A phenylalanine on a helix gives this binding site its character: a flat aromatic face with an alanine just before it and a glutamate one helical turn after. A binder here has to satisfy grease and charge side by side. The target is ribonucleoside-diphosphate reductase from Streptomyces, in a sequence that may be only one domain of it. Enzymes of this family make the building blocks of DNA.

Target sequence: MAERFGDGTKWTTGEERAARLVPPRPPRRMESTTRSFAVGEGQGYLTVARTPDGRPAEVTVLMAKQGSTLAGMMDAVSTTVTRGLRHGVPLEAFVTEYVGMRFEPAGPTNDPEIRQVGSVLDYVGRRLALDHLPEGVRPSRDPE

Starting binder, a minibinder of 94 residues: MARFKLPDLRKLLEAMFKVFKIIENTDDPEERKKAFNKVRPKLRKRFQKLLERIEKAGGGDRLNLEAQMLIIETLLEIVEKMEKESDREKKRFR

Structure prediction before any mutation:
Amino acid sequence: MAERFGDGTKWTTGEERAARLVPPRPPRRMESTTRSFAVGEGQGYLTVARTPDGRPAEVTVLMAKQGSTLAGMMDAVSTTVTRGLRHGVPLEAFVTEYVGMRFEPAGPTNDPEIRQVGSVLDYVGRRLALDHLPEGVRPSRDPE
Amino acid sequence: MARFKLPDLRKLLEAMFKVFKIIENTDDPEERKKAFNKVRPKLRKRFQKLLERIEKAGGGDRLNLEAQMLIIETLLEIVEKMEKESDREKKRFR
């Protein structure tokens, strides 16, 4: 069953898509850092695994309340960012999309460097920028 | 490092939020199927647009477009995986 993607004759969706959509494997030889966070009434954990040369290779956002819409969204985000990083998408590209996203829960955080956010992804984007991006690529308004 | 832009990622994630919310709030297979059928065409349409742009791209912008296509493919495949898991959640019934 080939899907019609305009000039889709250039690539086969079945086998190539299956090969690309491989769930990220747990890190085995990477250092990782986990930070708990609270955004409004939502709580979770942000884990970043780095390759030996220090580059982020896996990002996991795990919400404390399992089974919720928010948890499902964060699973989708985790898979997308991790897959993109492993295929060479720079972390900045994701940060740019997440900073400024607005959805519940929002509001105050427990992070003194990021006190108010519009969503869990707004928080995640800002935290990733501060921890893992050079100053020149961070969102504007980064205090120095 | 060149600045990457992932257009429509926010809108795609918002659409997926709506699907996930429906799945969370209903056990009716027909309502779940309708939810997936609303988001899947949006992802495919954006994928098609990227494919057309990649065929027109003649140079360095191609790598950025290919990265964007990978992201859209990943979102589409996640939606398809969630649909399969929703249909196969073992003790969810019918």

The phenylalanine is the target's Phe94, and the glutamate is Glu97. In the starting model, the binder's first loop and helix 1 cover this region. Leu6 lies against Ala93, Phe94 and Glu97, Leu9 meets Glu97, and the side chain of Arg10 hydrogen-bonds to the target's backbone at Thr96, Glu97 and Val99. Further along helix 1, Phe17 and Phe20 rest on the target's Met73. Helix 3 adds Ile71 against Thr80 and Phe94, while helix 2 reaches toward Phe5 and Trp11.

All of this is computed, structures and outcomes alike, and laboratory measurements might tell a different story. Each step below tries one or more substitutions on the incumbent, the best design so far.

What does Leu9 to Asn do on helix 1? It brings a large predicted loss, and the starting design stays the incumbent. Leu9 had been resting against the target's Glu97, while the model finds no reliable placement for the variant. A likely reason is that asparagine is polar and offers less greasy surface than leucine.

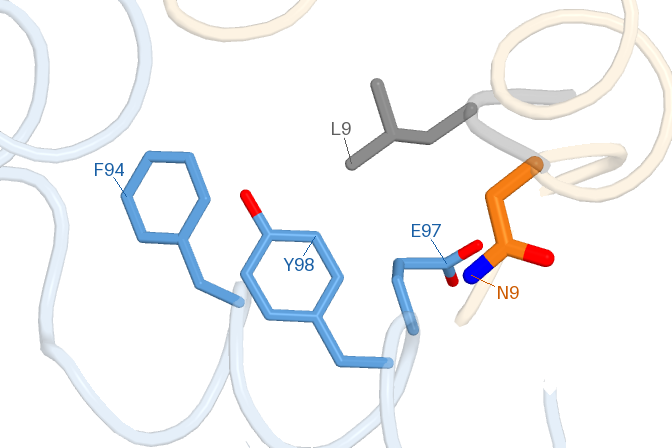
Leu9 to Asn is shown laid onto the earlier design's pose, with the old side chain in gray, the new one in orange and the target's Phe94, Glu97 and Tyr98 in blue. Throughout, dashed lines are the polar contacts of just the one model drawn; the description keeps to bonds found in a majority of the models.

What if Arg44 to Leu and Glu55 to Arg on helix 2 are joined by Glu77 to Gln on helix 3? Predicted affinity decreases sharply, so none of the three is kept. Before the change, Arg44 lay on the target's Phe5, Glu77 came lightly near Arg83, and Glu55 had no regular contact. Glutamine lacks the negative charge that could attract Arg83, which may contribute, but the step cannot separate the three.

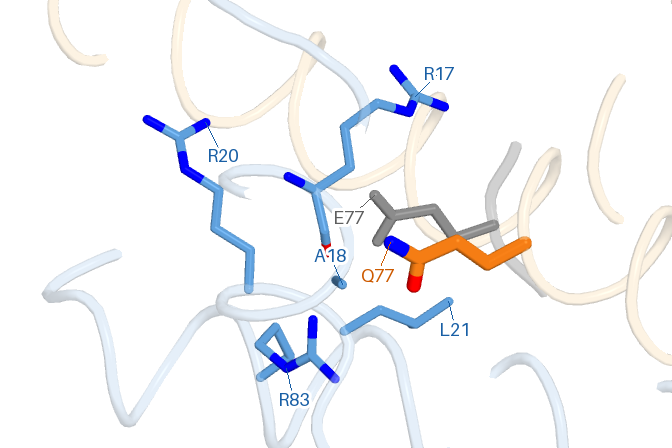
Glu77 to Gln is laid onto the earlier design's pose, near the target's Arg17, Ala18, Arg20, Leu21 and Arg83.

How does the binder's first loop take Leu6 to Gly? It is predicted to bind much more weakly, and the incumbent stands. Leu6 had been covering the target's Ala93, Phe94 and Glu97. Glycine has no side chain to put there, which probably accounts for the loss, though the variant's own pose is too uncertain to inspect.

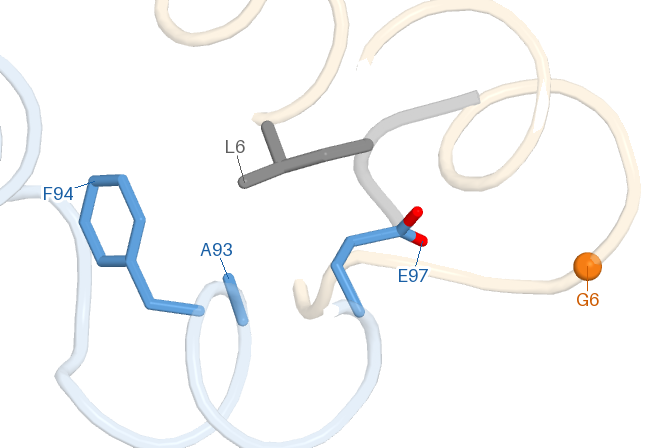
Leu6 to Gly is laid onto the earlier design's pose, beside the target's Ala93, Phe94 and Glu97.

Can the design take Leu51 to Ala on helix 2 together with Ile71 to Asp and Glu77 to Gly on helix 3? The trio underperforms in silico by a wide margin and is dropped. In the incumbent, Ile71 sits on the target's Thr80 and Phe94, Leu51 grazes Trp11, and Glu77 is loosely near Arg83. Aspartate would put a charge against the aromatic Phe94, a plausible problem, but its share of the loss is unknown.

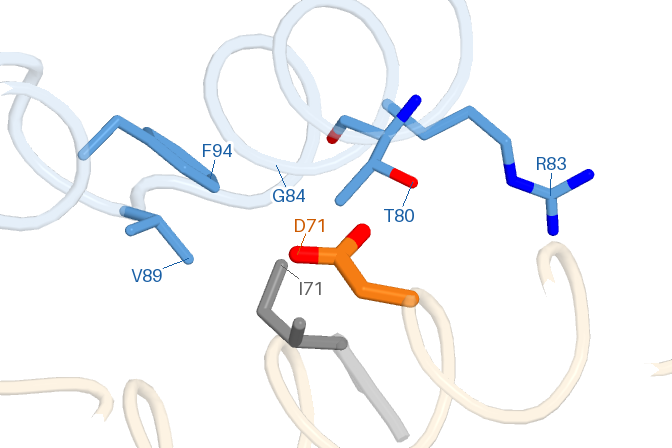
Ile71 to Asp is seen close up with the target's Thr80, Arg83, Gly84, Val89 and Phe94.

What follows from Arg3 to Leu in the loop, Leu13 to Val on helix 1 and Leu51 to Arg on helix 2? Another large predicted loss follows, and the incumbent is unchanged. Arg3 had formed a salt bridge with the target's Glu92, Leu13 had touched Met101, and Leu51 had only a passing contact with Trp11. Leucine is uncharged, so it cannot keep the salt bridge. That may matter, but three changes were made at once.

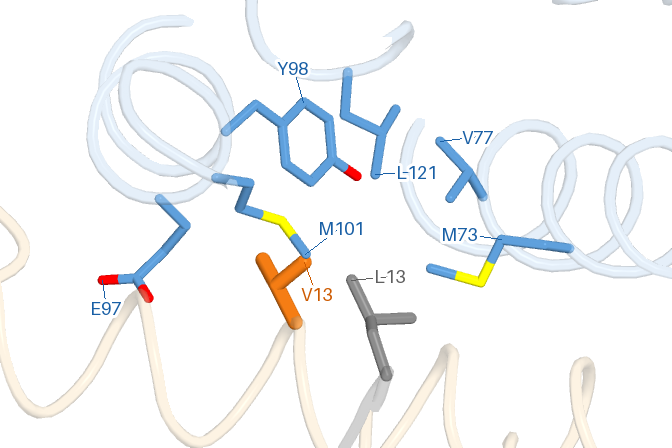
Leu13 to Val is laid onto the earlier design's pose, near the target's Met73, Val77, Glu97, Tyr98, Met101 and Leu121.

Does helix 3 work better with Ile71 to Ala, Glu73 to Leu and Glu80 to Arg? The combination is predicted to bind far more weakly, and nothing carries forward. Ile71 had been against the target's Thr80 and Phe94, Glu73 against Trp11, and Glu80 had no lasting contact. Alanine leaves much less greasy surface for Phe94, a possible part of the cause. The model does not show where the altered side chains settle.

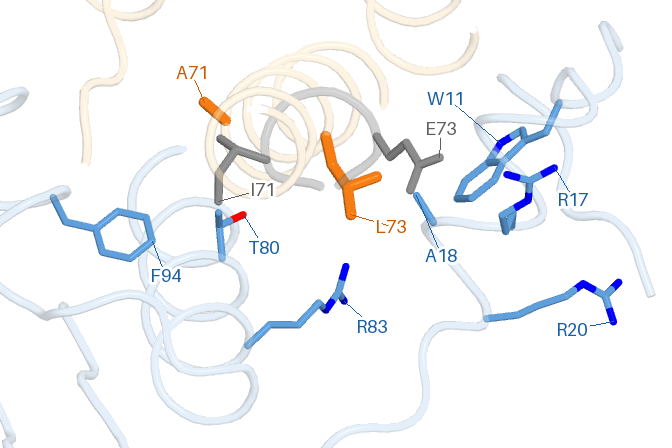
Glu73 to Leu and Ile71 to Ala appear with the target's Trp11, Arg17, Ala18, Arg20, Thr80, Arg83 and Phe94.

And Phe47 to Asn, alone on helix 2? Predicted affinity decreases, plainly but less drastically than in the steps above, and the incumbent remains. Phe47 had been in contact with the target's Phe5 and Trp11. Asparagine is polar and has no aromatic ring, so it seems a poor partner for those two. Its modelled position is not dependable.

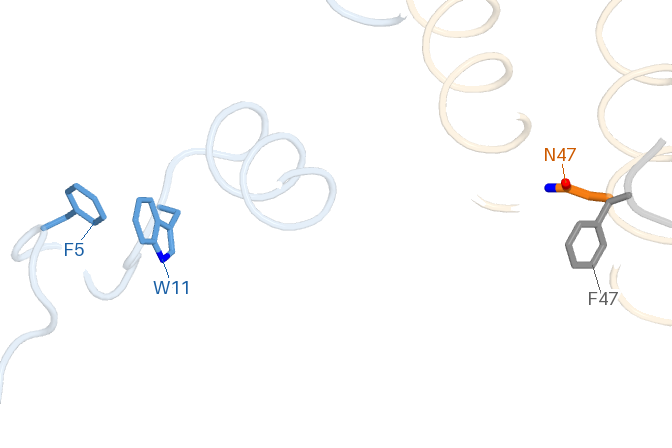
Phe47 to Asn is shown with the target's Phe5 and Trp11.

What happens with Lys21 to Met and Glu24 to Leu on helix 1, plus Lys81 to Ser on helix 3? There is a clear predicted loss, and all three are set aside. Glu24 had hydrogen-bonded through its side chain to both the backbone and the side chain of the target's Thr69. Lys21 came only slightly near that residue, and Lys81 made no steady contact. A leucine side chain cannot form hydrogen bonds, which may explain some of the drop.

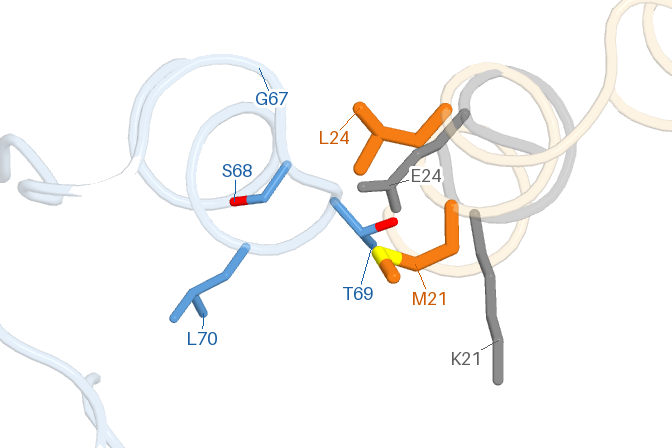
Glu24 to Leu and Lys21 to Met are laid onto the earlier design's pose, around the target's Gly67, Ser68, Thr69 and Leu70.

What does Glu14 to Met do, as the only change on helix 1? It outperforms the incumbent in silico and takes its place, so Met14 is carried forward. Glu14 had no steady contact, whereas Met14 lies against the target's Met101 and Phe103. An uncharged, flexible side chain probably suits those greasy neighbours better than a charged one. The binder also moves: Phe17 and Lys21 now reach Thr69, while Leu13 gives up Met101 and both Arg44 and Phe47 let go of Phe5.

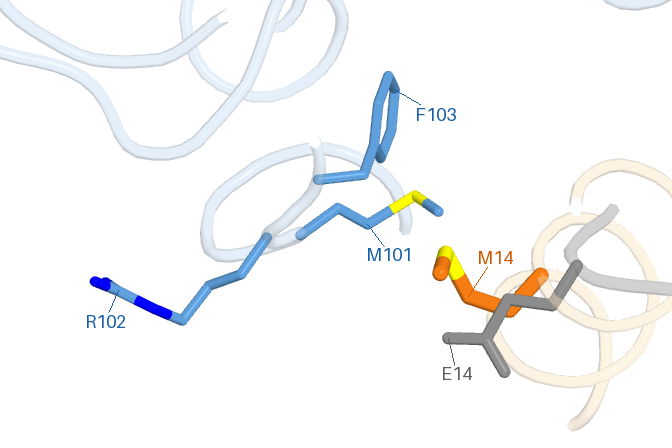
Glu14 to Met is shown with the target's Met101, Arg102 and Phe103.

With Met14 in place, how do Leu6 to Phe, Leu9 to Phe and Glu73 to Arg fare together? They are predicted to bind much more weakly, and the incumbent keeps its leucines. Leu6 covers the target's Ala93, Phe94 and Glu97, and Leu9 now touches both Phe94 and Glu97. Glu73 has no regular partner in this pose. Phenylalanine is bulkier than leucine and may not fit in that space, though the step does not isolate either one.

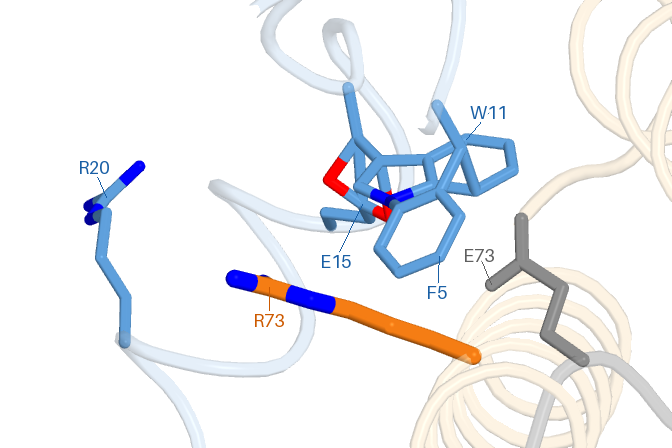
Glu73 to Arg is seen close up with the target's Phe5, Trp11, Glu15 and Arg20.

Is Glu66 to Met, made alone on helix 3, a help or a harm? It produces a large predicted loss, so glutamate stays. Position 66 has no lasting target contact before or after, although the binder as a whole sits differently. The contacts do not explain the result.

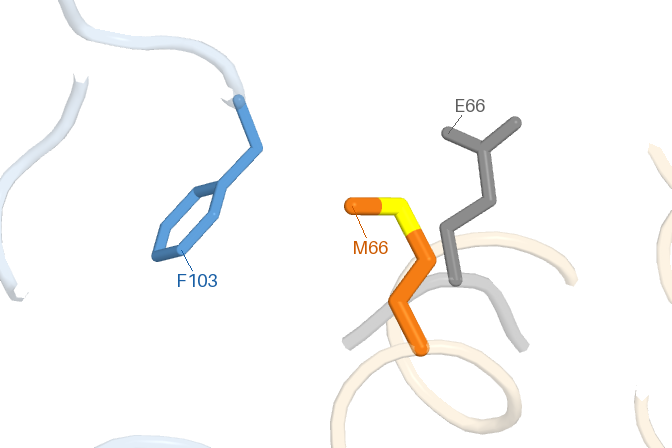
Glu66 to Met is shown with the old binder laid onto the new pose, near the target's Phe103.

What about Leu9 to Met and Leu13 to Ala on helix 1, with Glu66 to Arg on helix 3? In silico the set falls far behind the incumbent, and it is rejected. Leu9 had been on the target's Phe94 and Glu97, and Leu13 on Met73 and Val77. Alanine's short side chain gives up most of leucine's greasy surface, a reasonable suspect, but no single change can be blamed.

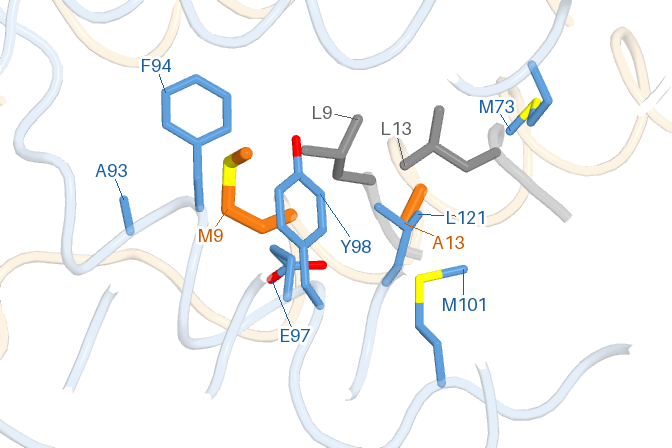
Leu9 to Met and Leu13 to Ala are laid onto the earlier design's pose, with the target's Met73, Ala93, Phe94, Glu97, Tyr98, Met101 and Leu121.

Will Phe17 to Leu, a single change on helix 1, do as well? Predicted affinity decreases by a large amount, and the phenylalanine is retained. It had been lying across the target's Thr69, Leu70 and Met73. Leucine is also greasy, but it is smaller and has no ring, so it probably covers less of that surface.

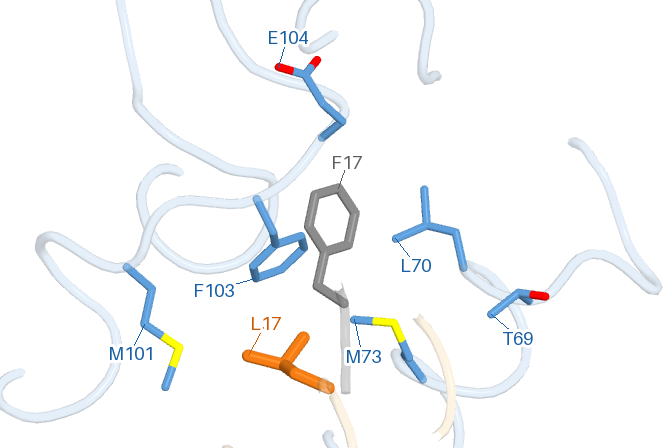
Phe17 to Leu is shown with the target's Thr69, Leu70, Met73, Met101, Phe103 and Glu104.

How does Leu9 to Asn fare on this incumbent, now alongside Ala67 to Val and Glu73 to Thr on helix 3? Again the predicted loss is large, and the trio goes no further. Leu9 had touched the target's Phe94 and Glu97, Ala67 was just within reach of Val89, and Glu73 had no stable contact. The result agrees with the earlier solo test of asparagine, whose polarity seems ill suited here, but the other two changes may also contribute.

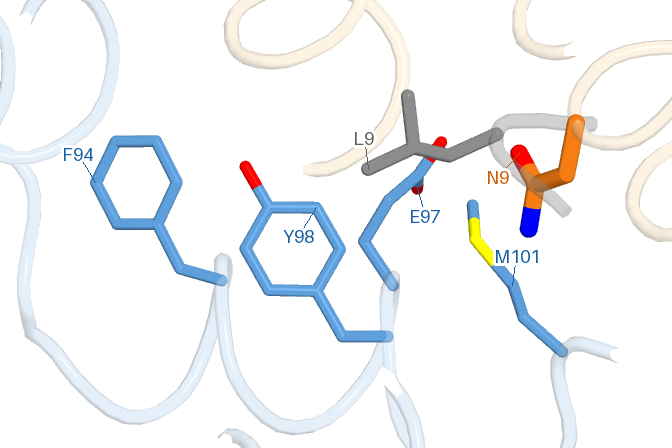
Leu9 to Asn is shown with the target's Phe94, Glu97, Tyr98 and Met101.

What do Phe4 to Ile and Asp8 to Asn in the loop do alongside Gln68 to Met on helix 3? The trio is predicted to bind more tightly, so all three join Met14 in a new incumbent. Ile4 keeps the contacts Phe4 had with the target's Val89 and Pro90. Asn8 comes lightly near Glu97 where Asp8 had no steady contact, and losing a negative charge beside that acid may help. Met68, like Gln68, has no regular partner. Elsewhere Leu6 gains Val89 and Leu13 regains Met101. Credit belongs to the set, not to any one member.

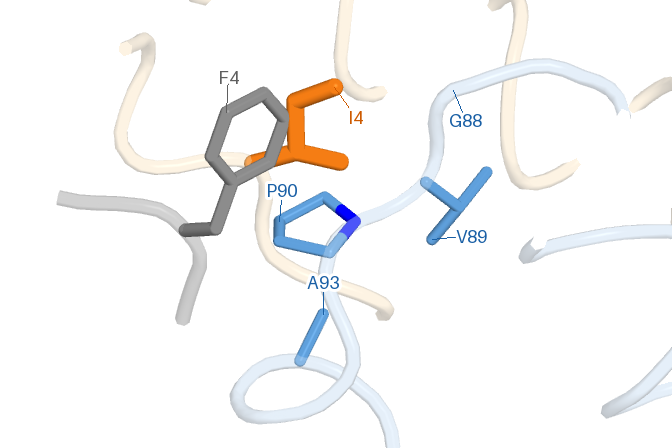
Phe4 to Ile is shown with the target's Gly88, Val89, Pro90 and Ala93.

Could the loop also accept Pro7 to Phe? This substitution is predicted to bind far more weakly, and proline stays. Pro7 makes no lasting contact with the target, so the contacts give no direct explanation. One possibility is that proline's rigidity helps hold the loop in shape.

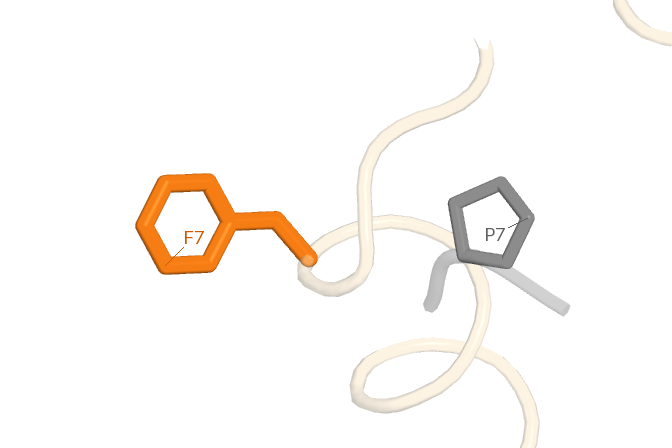
Pro7 to Phe is laid onto the earlier design's pose, with no target residue close enough to be drawn.

What do Met16 to Ile on helix 1, Ile54 to Phe on helix 2 and Ile71 to Val on helix 3 add up to? They bring a predicted gain, and all three are carried forward. Phe54 now meets the target's Arg17 and Ala18, where Ile54 had no steady contact, probably because its side chain is larger. Val71 keeps Phe94 and adds Thr80, while position 16 stays without a partner. The pose changes too: Leu9's backbone hydrogen-bonds to Glu97, and Phe17 reaches Val77 and Leu121. In exchange, Glu24 loses Ser68 and Leu75 loses Thr80. The three are not separated.

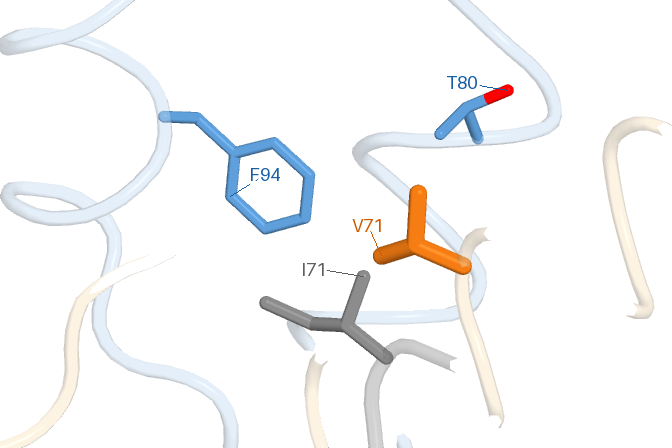
Ile71 to Val is shown with the target's Thr80 and Phe94.

What if helix 3 takes Leu63 to Ile, Glu66 to Asp and Thr74 to Ser? The set underperforms badly in silico, and the incumbent holds. Glu66 had been touching the target's Leu21, and Thr74 had contacted Thr79 and Arg83, with a hydrogen bond to Arg83. Leu63 had no steady contact. Serine lacks threonine's methyl group and so has less to offer those neighbours, but its part in the loss cannot be singled out.

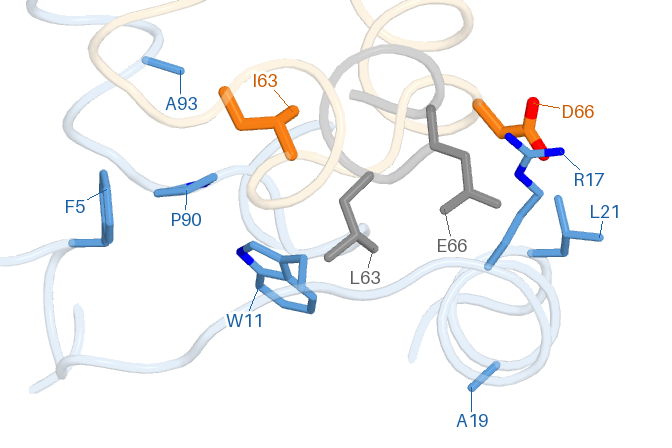
Glu66 to Asp and Leu63 to Ile appear with the target's Phe5, Trp11, Arg17, Ala19, Leu21, Pro90 and Ala93.

The run ends there, and the best design overall is the one carrying Phe4 to Ile, Asp8 to Asn, Glu14 to Met, Met16 to Ile, Ile54 to Phe, Gln68 to Met and Ile71 to Val. It is predicted to bind far more tightly than the starting design.

Final binder: MARIKLPNLRKLLMAIFKVFKIIENTDDPEERKKAFNKVRPKLRKRFQKLLERFEKAGGGDRLNLEAMMLVIETLLEIVEKMEKESDREKKRFR

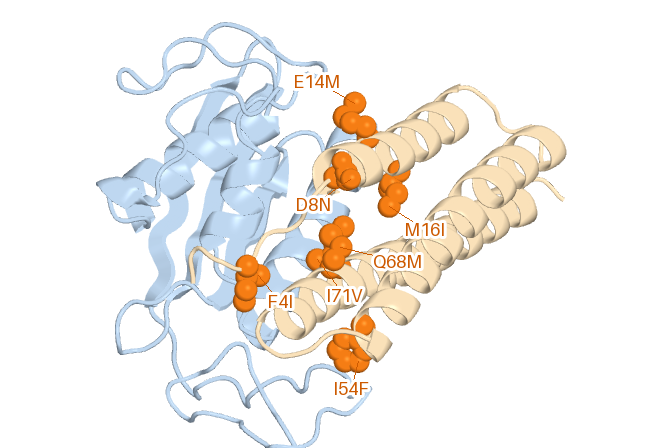
The whole final complex is shown with the target in pale blue, the binder in pale orange and the side chains that differ from the start as orange spheres.

So what does this target want from a binder? Around Phe94, the predictions favor leucine at positions 6 and 9. Glycine at 6 and asparagine at 9 each lose heavily on their own. Phenylalanine at either position, or methionine at 9, appears only in losing groups, so the case against those is weaker. Leucine at 13 also looks worth keeping, since valine and alanine both sit in losing sets.

Beyond that, the Met73 and Phe103 region favors a full aromatic ring at position 17, where leucine alone costs a great deal. Methionine at 14, against Met101 and Phe103, is the one gain that a single substitution establishes. Isoleucine at 4, valine at 71 and phenylalanine at 54 make sensible greasy contacts in the final model, but each arrived in a group.

Charge and polarity matter at particular points. Arg10 forms a salt bridge with Glu97 and hydrogen-bonds to the target's backbone nearby; it was never varied, so its value is inferred from contacts alone. Glu24 hydrogen-bonds to Thr69, and Glu77 pairs with Arg83. Replacing either with an uncharged residue accompanied a loss, always in company with other changes.

The predictions also advise against polar residues in the leucine patch, and probably against a charge at position 71. They urge care with residues that seem idle, too: Pro7 and Glu66 had no steady target contact when they were changed alone, yet each change brought a large predicted loss.